# A nanobody against a DUF3892 protein: helix, loop and strand

An asparagine near the end of a helix is the landmark of this site, offering a binder both its side-chain amide and its backbone for hydrogen bonds. It belongs to a DUF3892 domain-containing protein from Lactobacillaceae, and our starting nanobody gathers around it. Every structure and every shift in binding described here comes from computation, with no measurement behind it.

Target sequence: MAKWADKVIVAVHYSNSGESNRVIEKVKVFDYKENKSEDEKDELINGRNILREAVISDINKGTSYVTAYKNKDSGNYYKGKEVIVYAVKSKNYIKTEKNEKTEDNLDKIEEF

Starting nanobody: EVQLVESGGGLVQAGGSLRLSCVASGITISDKFMAWYRQPPGNERDWVATIYGDNTNYADSVKGRFTVSRDNAKNTLYLQMNSLEPEDTATYYCWDRRDRIWGQGTLVTVSS

Structure prediction before any mutation:
Amino acid sequence: MAKWADKVIVAVHYSNSGESNRVIEKVKVFDYKENKSEDEKDELINGRNILREAVISDINKGTSYVTAYKNKDSGNYYKGKEVIVYAVKSKNYIKTEKNEKTEDNLDKIEEF
Amino acid sequence: EVQLVESGGGLVQAGGSLRLSCVASGITISDKFMAWYRQPPGNERDWVATIYGDNTNYADSVKGRFTVSRDNAKNTLYLQMNSLEPEDTATYYCWDRRDRIWGQGTLVTVSS
């Protein structure tokens, strides 16, 4: 099974919830651990919260990130989309889709 | 076999300019995550700039002075360095995220 990414974001916390053009304060992240055995599933390990600035720095330096979304019925995570750093009006945002909005946007990701 | 070959380094006076080149083979760089790093004498490698599709990002120490670009027809990554300062003295490395491959480096020496 192909590795999803180096790190996986499963949830976000916004500093100004309920607003348009929202900016993420911190994310819940896991490391992605490949298991080489066919009988063992890959794992999400070392869950922790990190600031958005750490995500931006990691991505700029070549650490790959994807989102993961929770299946409501099973409770399991499934692979989402690549997270990129995209500049709008000289400020960096984290997004799963290129656009000119002045906001972080990781699609339908869980909030905490 | 993926290879990255940097060139264009040399001795330049403060305030001067250089353009570094990184010729890639075994990978088509047009849509890939590529980066420039530099290693000052006696120090660790530091991130300089990243290009991923149309998106570019820069370390604060080089913003406004350095520009990363690529020529897809020549499969070549560039770093245009302007307003060089002695602190920019380093061996400059091209890096490709897909294969985690470094070039051999090209030395830039900035004299006062």
């Amino acid at each position: 099974m192909a590795k999803w990414a180096d790190k996986v974001i499963v949830a976000v916390h916004y500093s100004n919830s309920g607003e348009s053009n929202r900016v993420i304060e911190k994310v819940k992240v896991f490391d992605y651990k490949e298991n080489k055995s066919e009988d063992e599933k890959d794992e999400l390990i070392n869950g922790r919260n990190i600031l958005r600035e750490a995500v931006i720095s990691d991505i700029n330096k070549g650490t790959s990130y994807v989102t993961a979304y929770k299946n409501k019925d099973s409770g399991n995570y499934y692979k989402g989309k690549e997270v990129i750093v995209y500049a709008v009006k000289s400020k960096n945002y984290i997004k799963t889709e290129k656009n000119e909005k002045t906001e972080d946007n990781l699609d339908k990701i869980e909030e905490f | 076999e993926v290879q990255l070959v940097e060139s264009g380094g040399g001795l330049v006076q403060a305030g001067g300019s250089l353009r570094l080149s990184c010729v890639a083979s075994g990978i088509t760089i047009s849509d890939k995550f590529m980066a420039w790093y530099r290693q000052p004498p006696g120090n660790e490698r530091d991130w300089v700039a990243t290009i991923y599709g149309d998106n570019t990002n820069y370390a604060d120490s080089v913003k406004g002075r350095f520009t990363v670009s690529r020529d897809n027809a020549k499969n070549t990554l560039y770093l245009q360095m302007n307003s060089l300062e002695p602190e920019d003295t380093a061996t400059y490395y091209c890096w490709d995220r897909r294969d985690r491959i470094w070039g051999q480096g090209t030395l830039v020496t900035v004299s006062s």

Numbering runs sequentially along each chain, with no antibody scheme applied. The landmark is the target's Asn60. The binder's Trp47 and Thr50 hydrogen bond to its backbone, Asn57 also bonds to it, and Tyr37 reaches the backbone of neighbouring Lys61. Just past the helix, the target's Gly62 is covered by the binder's Phe33, Trp95 and Arg97. CDR2 extends to a target strand running from Ile84 to Ala87.

Each mutant carries one or more swaps in the nanobody and is compared with the incumbent, the best design up to that point.

## The Gly62 loop and the edge of the strand

W95Q makes the design far less likely to bind, by the model. The binder's Trp95, in CDR3, lies against the target's Gly62, and with glutamine there the complex has no dependable placement. Glycine leaves its backbone exposed, and a broad indole probably covers that surface better than a thin, flexible amide.

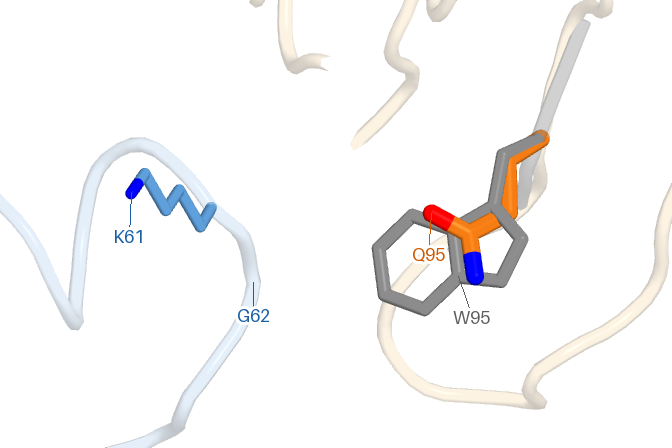
W95Q is laid onto the earlier design's pose near the target's Lys61 and Gly62, with the old side chain gray, the new one orange and target residues blue. Only one of the repeated predictions is pictured each time, with dashes for its possible hydrogen bonds; the text goes by what most predictions agree on, which may be fewer bonds.

With N55Y, predicted affinity falls steeply. The binder's Asn55, in CDR2, hydrogen bonds to the backbone of the target's Val85 and rests against Tyr86. The mutant's orientation is uncertain, but a plausible reading is that the long phenol cannot copy the short amide's bond in this version of the loop.

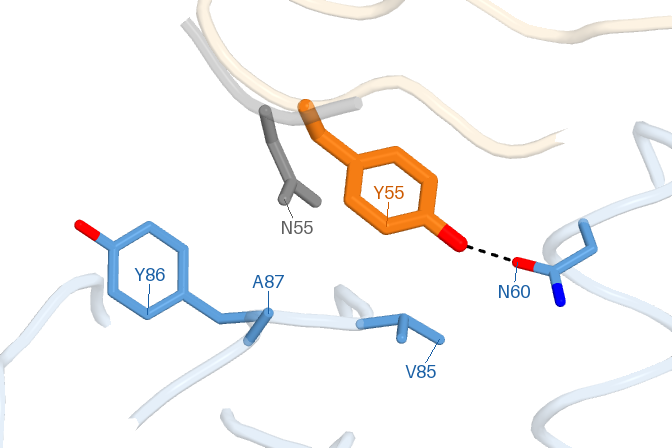
N55Y is shown with the target's Asn60, Val85, Tyr86 and Ala87.

W95N ranks far worse, again without a trustworthy pose. Asparagine has even less surface than glutamine to lay over the target's Gly62. Together, these swaps suggest that a polar amide is a poor substitute for the ring.

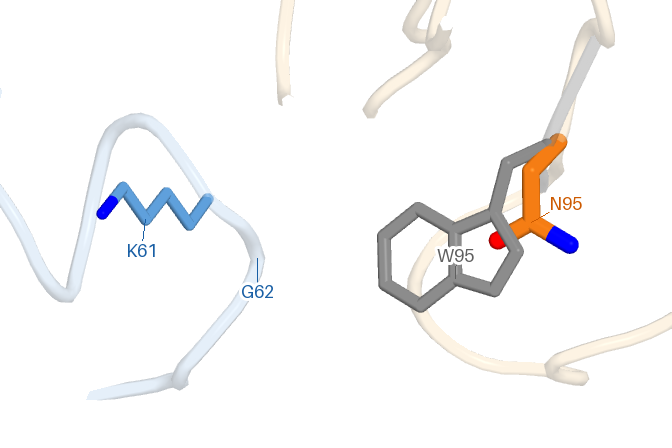
W95N is overlaid on the earlier pose beside the target's Lys61 and Gly62.

Under F33N+D54K+N55Y, the modelled interface deteriorates badly. The mutant removes the binder's CDR1 phenylalanine from the target's Gly62, replaces Asn55, and turns Asp54, the salt-bridge partner of the target's Lys98, into a like charge. Any of these could hurt, and with no settled structure the blame cannot be divided.

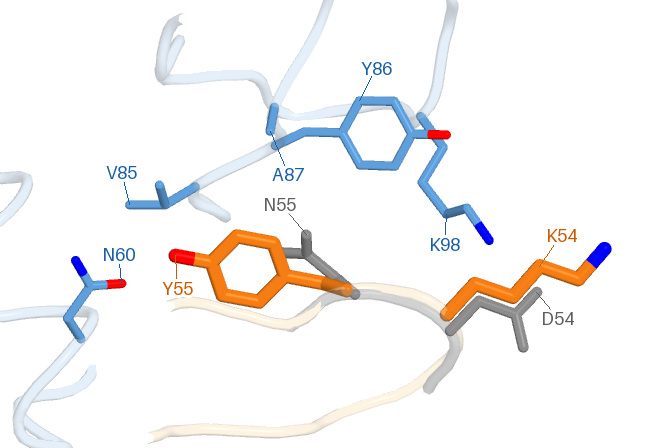
N55Y and D54K are placed on the earlier pose, with the target's Asn60, Val85, Tyr86, Ala87 and Lys98.

## CDR2 beside Glu82 and Ile84

Y52L makes the modelled interaction much weaker. The binder's Tyr52 both leans on the target's Glu82 and hydrogen bonds to it, whereas leucine only grazes Glu82, Ile84 and Lys98. The binder's Asn57 picks up contact with the target's Val85, including a backbone hydrogen bond, but this apparently cannot make up for the lost ring and hydroxyl.

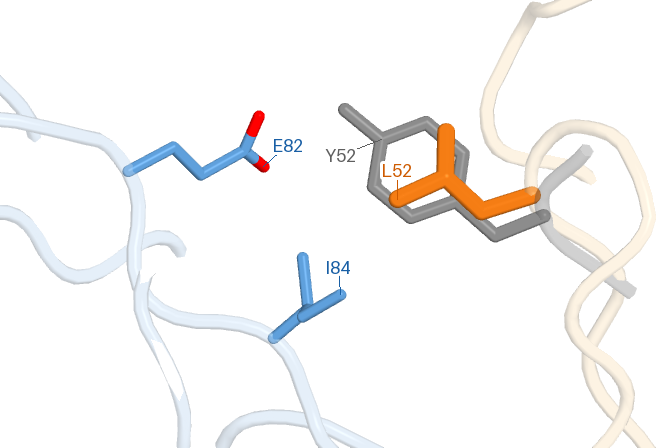
Y52L appears next to the target's Glu82 and Ile84.

Y52R also ranks far worse. Arginine looks like a natural partner for the target's Glu82, yet the model finds no convincing arrangement for this mutant. The position seems to need tyrosine's rigid shape and polar tip together, with neither hydrophobicity nor opposite charge sufficient alone.

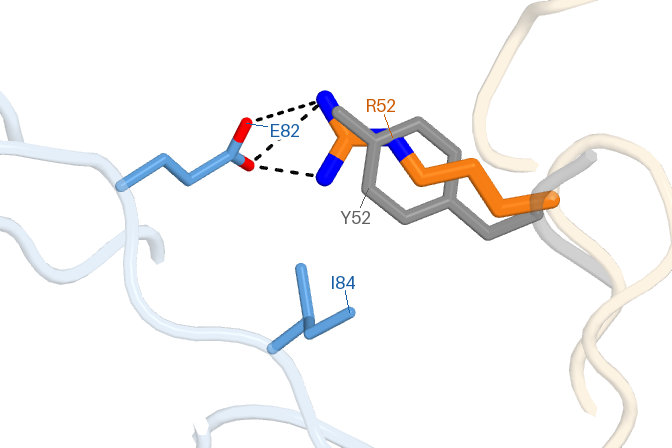
Y52R is drawn with the target's Glu82 and Ile84.

G53L raises predicted affinity. The binder's Gly53 has no lasting contact with the target, while leucine reaches Ile84, a good hydrophobic match. Other CDR2 residues gain as well: Asn55 adds a hydrogen bond to the backbone of the target's Ala87, and Asn57 adds one to Asn92. The new side chain may therefore help seat the whole loop against the strand. This mutant becomes the incumbent, and Leu53 carries forward.

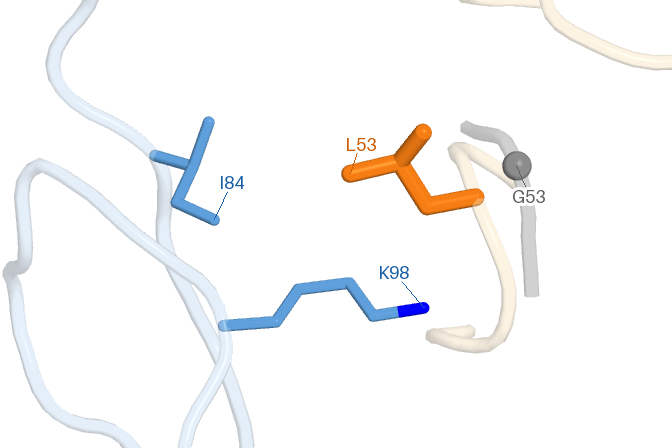
G53L is shown alongside the target's Ile84 and Lys98.

## CDR2 along the strand

T50Y+L53Q+N55Y is much less likely to bind, by the model, than the new incumbent. It puts a bulky ring where the binder's Thr50 bonds to the target's Asn60 backbone, makes the contact with Ile84 polar, and replaces the amide that bonds to Val85 and Ala87. No reliable pose emerges, so the separate costs are unknown.

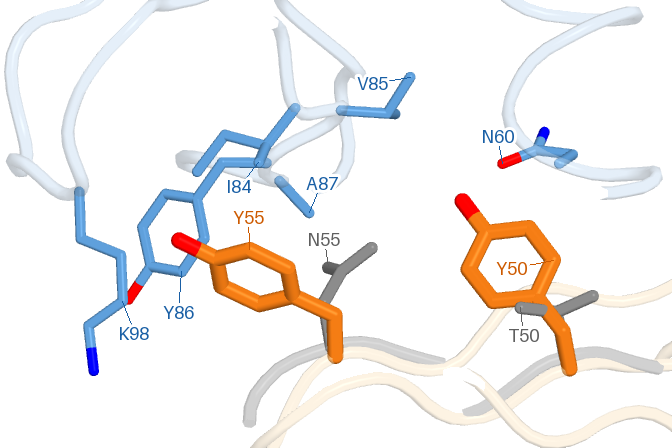
N55Y and T50Y are superimposed on the earlier pose, with the target's Asn60, Ile84, Val85, Tyr86, Ala87 and Lys98.

N55Y alone, now with Leu53 present, ranks worse. This time the contacts can be read. The binder's Tyr55 hydrogen bonds to the target's Asn60 and sits against Val85, but gives up Asn55's backbone bonds to Val85 and Ala87 and its contact with Tyr86. The binder's Asn57 also loses its bond to Asn92. The ring finds a place, seemingly at too high a cost to the loop's hold on the strand.

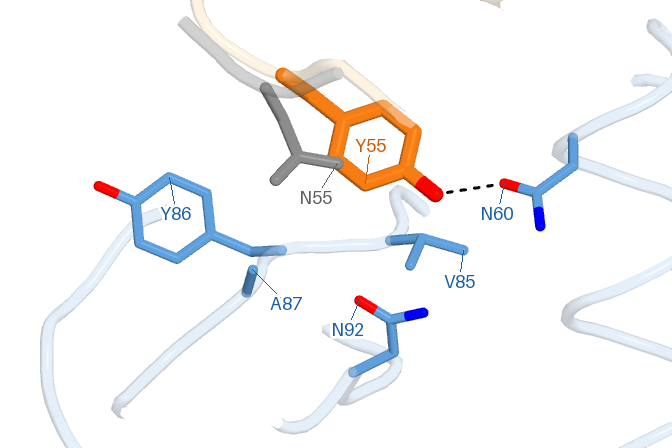
N55Y is seen among the target's Asn60, Val85, Tyr86, Ala87 and Asn92.

L53D sends predicted affinity sharply down. Aspartate trades leucine's contact with the target's Ile84 for a salt bridge with Lys98, and the binder's Asn55 loses its bond to the Ala87 backbone. An ion pair on a protein surface often gains little because water already satisfies both charges. Here it appears to be worth much less than nonpolar contact and a well-seated loop.

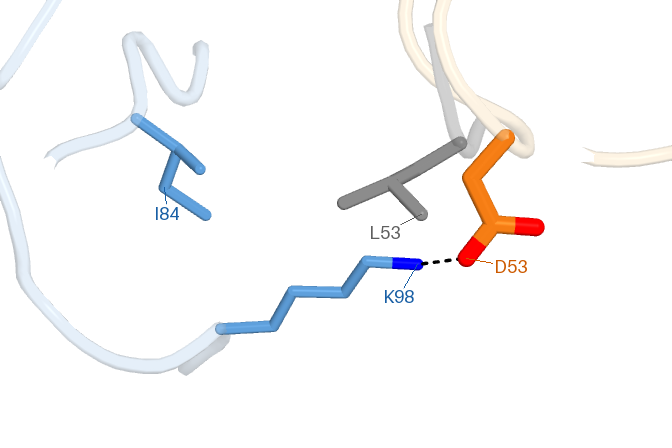
L53D is pictured with the target's Ile84 and Lys98.

With F33Y+L53G+D54G, the modelled interaction gets far weaker. The binder's Phe33, which in the incumbent touches the target's Ile59, Asn60 and Gly62, gains a hydroxyl. The glycines remove the side chains that meet Ile84 and Lys98, and may also loosen CDR2. The resulting pose is too uncertain to single out a cause.

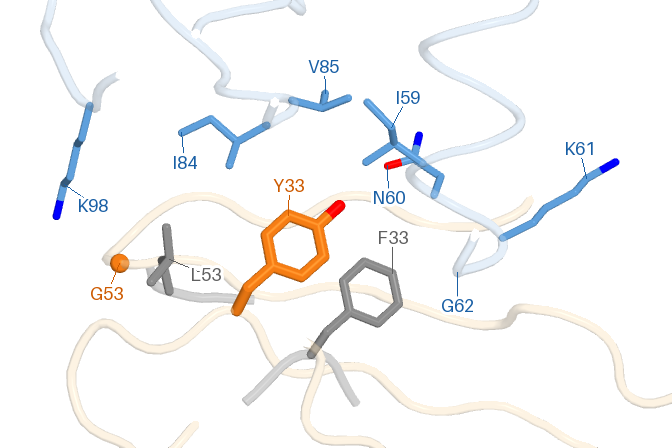
F33Y and L53G are shown with the target's Ile59 to Gly62, Ile84, Val85 and Lys98.

D54W+N55Y+R97N ranks far below the incumbent, and the model cannot place it with assurance. Large aromatics now sit side by side in CDR2, and the binder loses its salt bridges from Asp54 to the target's Lys98 and from Arg97 to Glu82. Crowding and lost charge pairing are both possible explanations.

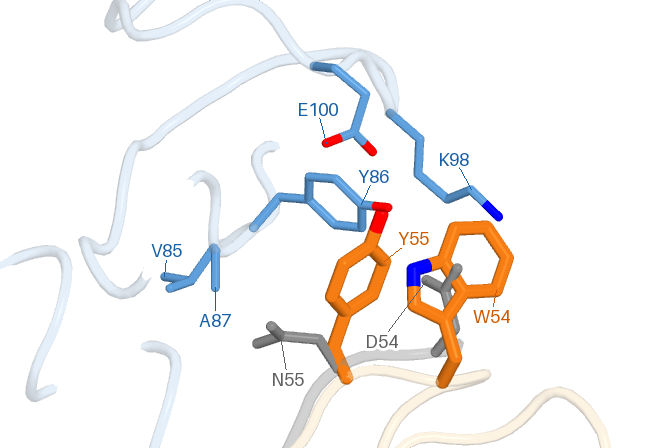
N55Y and D54W are laid over the earlier pose near the target's Val85, Tyr86, Ala87, Lys98 and Glu100.

## Between Asn60 and Asn92

On N57D, the modelled interface deteriorates severely. The binder's Asn57 lies against the target's Asn60 and hydrogen bonds to both it and Asn92. Aspartate has almost the same shape, yet leaves the docking unresolved. It brings a negative charge and cannot donate hydrogen bonds, which may be costly among these neutral neighbours.

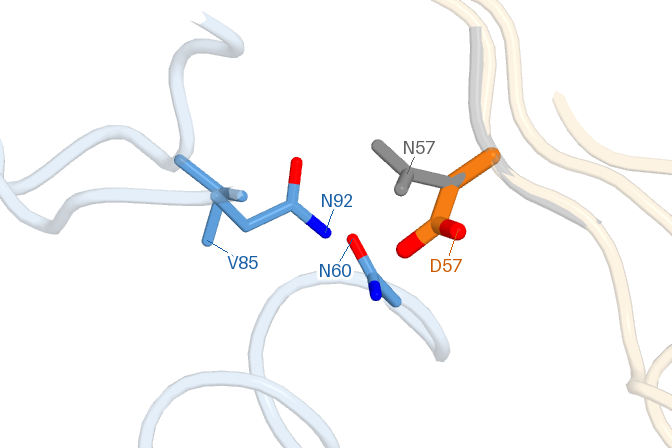
N57D is set onto the earlier pose with the target's Asn60, Val85 and Asn92.

N57R leaves predicted affinity about where it was. Arginine keeps the contact and hydrogen bond with the target's Asn60 and exchanges the Asn92 bond for contact with Val85, including a bond to its backbone. The binder's Asn55 also comes to touch Ala87. The position evidently has room for a very different side chain, but the incumbent keeps Asn57.

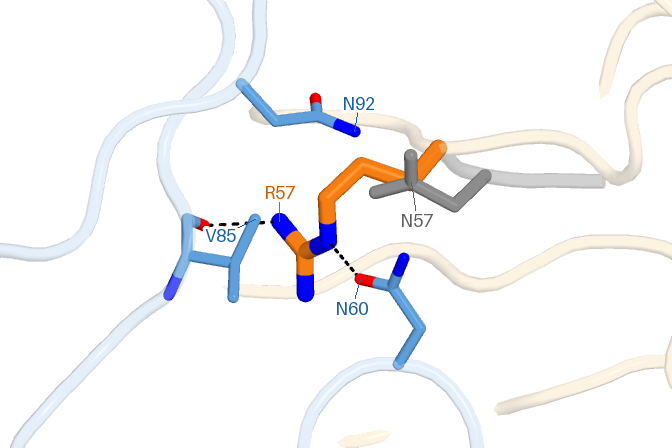
N57R is displayed with the target's Asn60, Val85 and Asn92.

With D54N+N55Y+N57A, the modelled interface improves, as the CDR2 residues redistribute their contacts. Asn54 gives up the salt bridge with the target's Lys98, settles against Tyr86 and Ala87, and hydrogen bonds to the Ala87 backbone, much as Asn55 did. Tyr55 bonds to the target's Asn60 and nestles against Asn60, Val85 and Asn92, while Ala57 keeps only a simple contact with Asn60. The binder's Tyr52 now also reaches Ile84, and Leu53 reaches Tyr86.

N55Y lowered the ranking whenever it was made alone, so context matters. Asn54 may take over the hold on the strand while alanine makes room for the ring, although no mutant separates these contributions. All three swaps carry into the new incumbent.

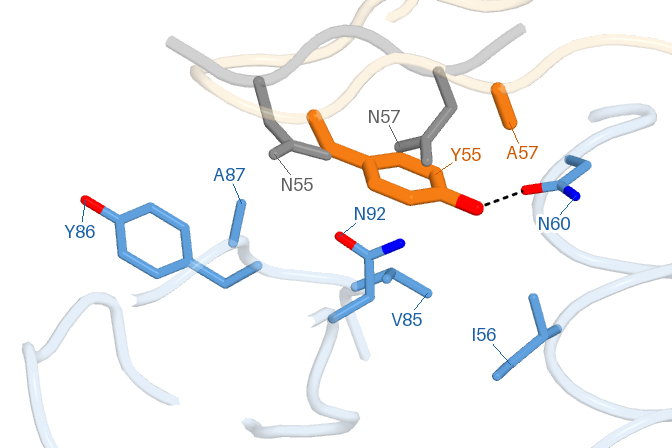
N55Y and N57A are shown with the target's Ile56, Asn60, Val85, Tyr86, Ala87 and Asn92.

## The helix face and the Tyr86–Ala87 patch

F33L+T50N+L53W makes binding far less likely, by the model. The binder loses its flat ring over the target's Ile59, Asn60 and Gly62, and the threonine bonded to the Asn60 backbone is replaced. Tryptophan must also fit where Leu53 now lies against Tyr86 and Lys98. Without a credible structure, the individual effects remain open.

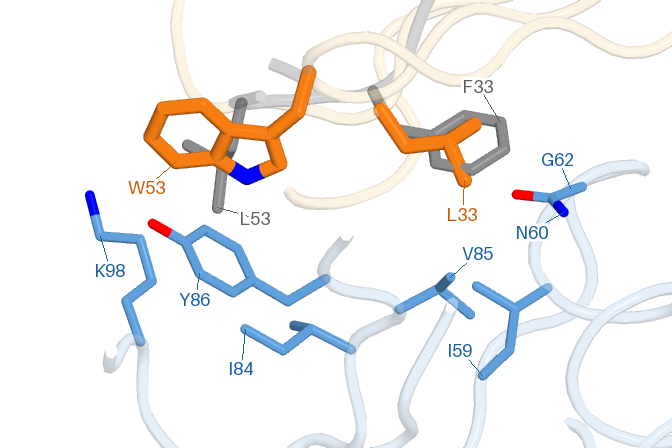
F33L and L53W appear with the target's Ile59, Asn60, Gly62, Ile84, Val85, Tyr86 and Lys98.

N54S causes a large fall in predicted affinity. Serine merely brushes the target's Tyr86, losing asparagine's contact with Ala87 and the backbone hydrogen bond. The binder's Leu53 also parts from Tyr86, and Tyr55 from Asn92. Serine is probably too short to reach the strand, which suggests that Asn54 anchors its neighbours in this arrangement.

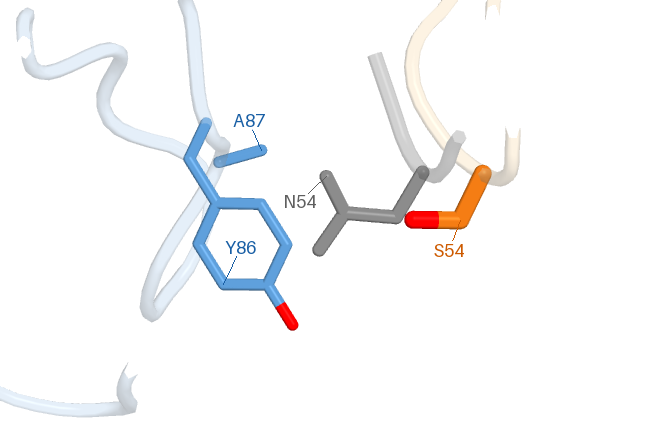
N54S is drawn beside the target's Tyr86 and Ala87.

N54V+A57S+R97Y ranks far worse and yields no firm pose. Valine has no side-chain group to bond with the target's Ala87 backbone, serine adds a hydroxyl beside Asn60, and tyrosine cannot keep the salt bridge from the binder's Arg97 to Glu82. Losing Asn54 could be enough, judging by N54S, but the other swaps may contribute.

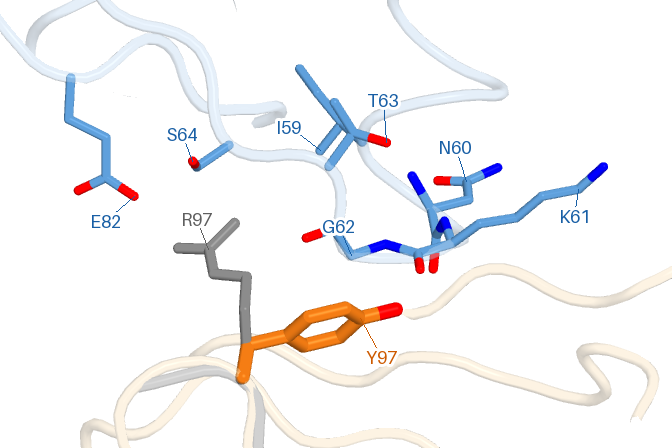
R97Y is mapped onto the earlier pose with the target's Ile59 to Ser64 and Glu82.

## The whole interface

The best design overall is the starting nanobody with G53L+D54N+N55Y+N57A, all in CDR2. It ranks far better than the start, and the model is confident of its interface.

Final nanobody: EVQLVESGGGLVQAGGSLRLSCVASGITISDKFMAWYRQPPGNERDWVATIYLNYTAYADSVKGRFTVSRDNAKNTLYLQMNSLEPEDTATYYCWDRRDRIWGQGTLVTVSS

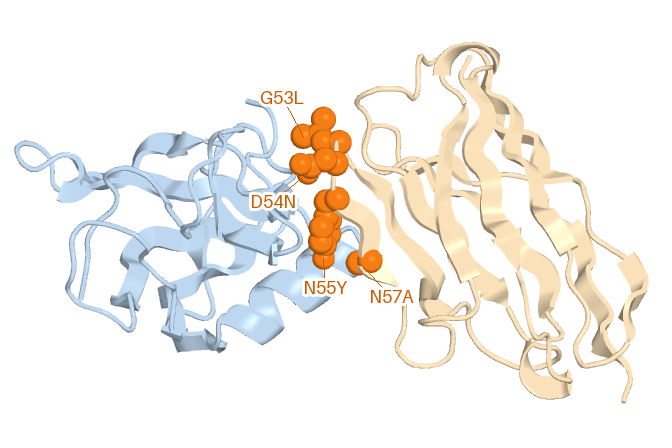
The final complex has the target in pale blue, the binder in pale orange and the side chains that differ from the start as orange spheres.

Around the target's Asn60, Lys61 and Gly62, the predictions favor aromatic cover and hydrogen bonds to the backbone. The binder's Trp95 has the most direct support, since neither amide can replace it. Phe33, Thr50 and Arg97 change only in combined mutants, and Tyr37, Trp47 and Arg100, which pairs with the target's Asp6, go untested. Their case rests on their modelled contacts.

Toward the target's Glu82 and the strand, the predictions favor a tyrosine at binder position 52 and a nonpolar leucine at 53. The preferred loop continues with asparagine at 54 to bond with the Ala87 backbone, tyrosine at 55 to span Asn60, Val85 and Asn92, and a small alanine at 57, best adopted as a set.

They disfavor small polar residues at 95, leucine or arginine at 52, aspartate at 53 or 57, serine at 54, and Tyr55 without its accompanying swaps. In these models, the target rewards close fit and backbone hydrogen bonds along its strand more than an added opposite charge.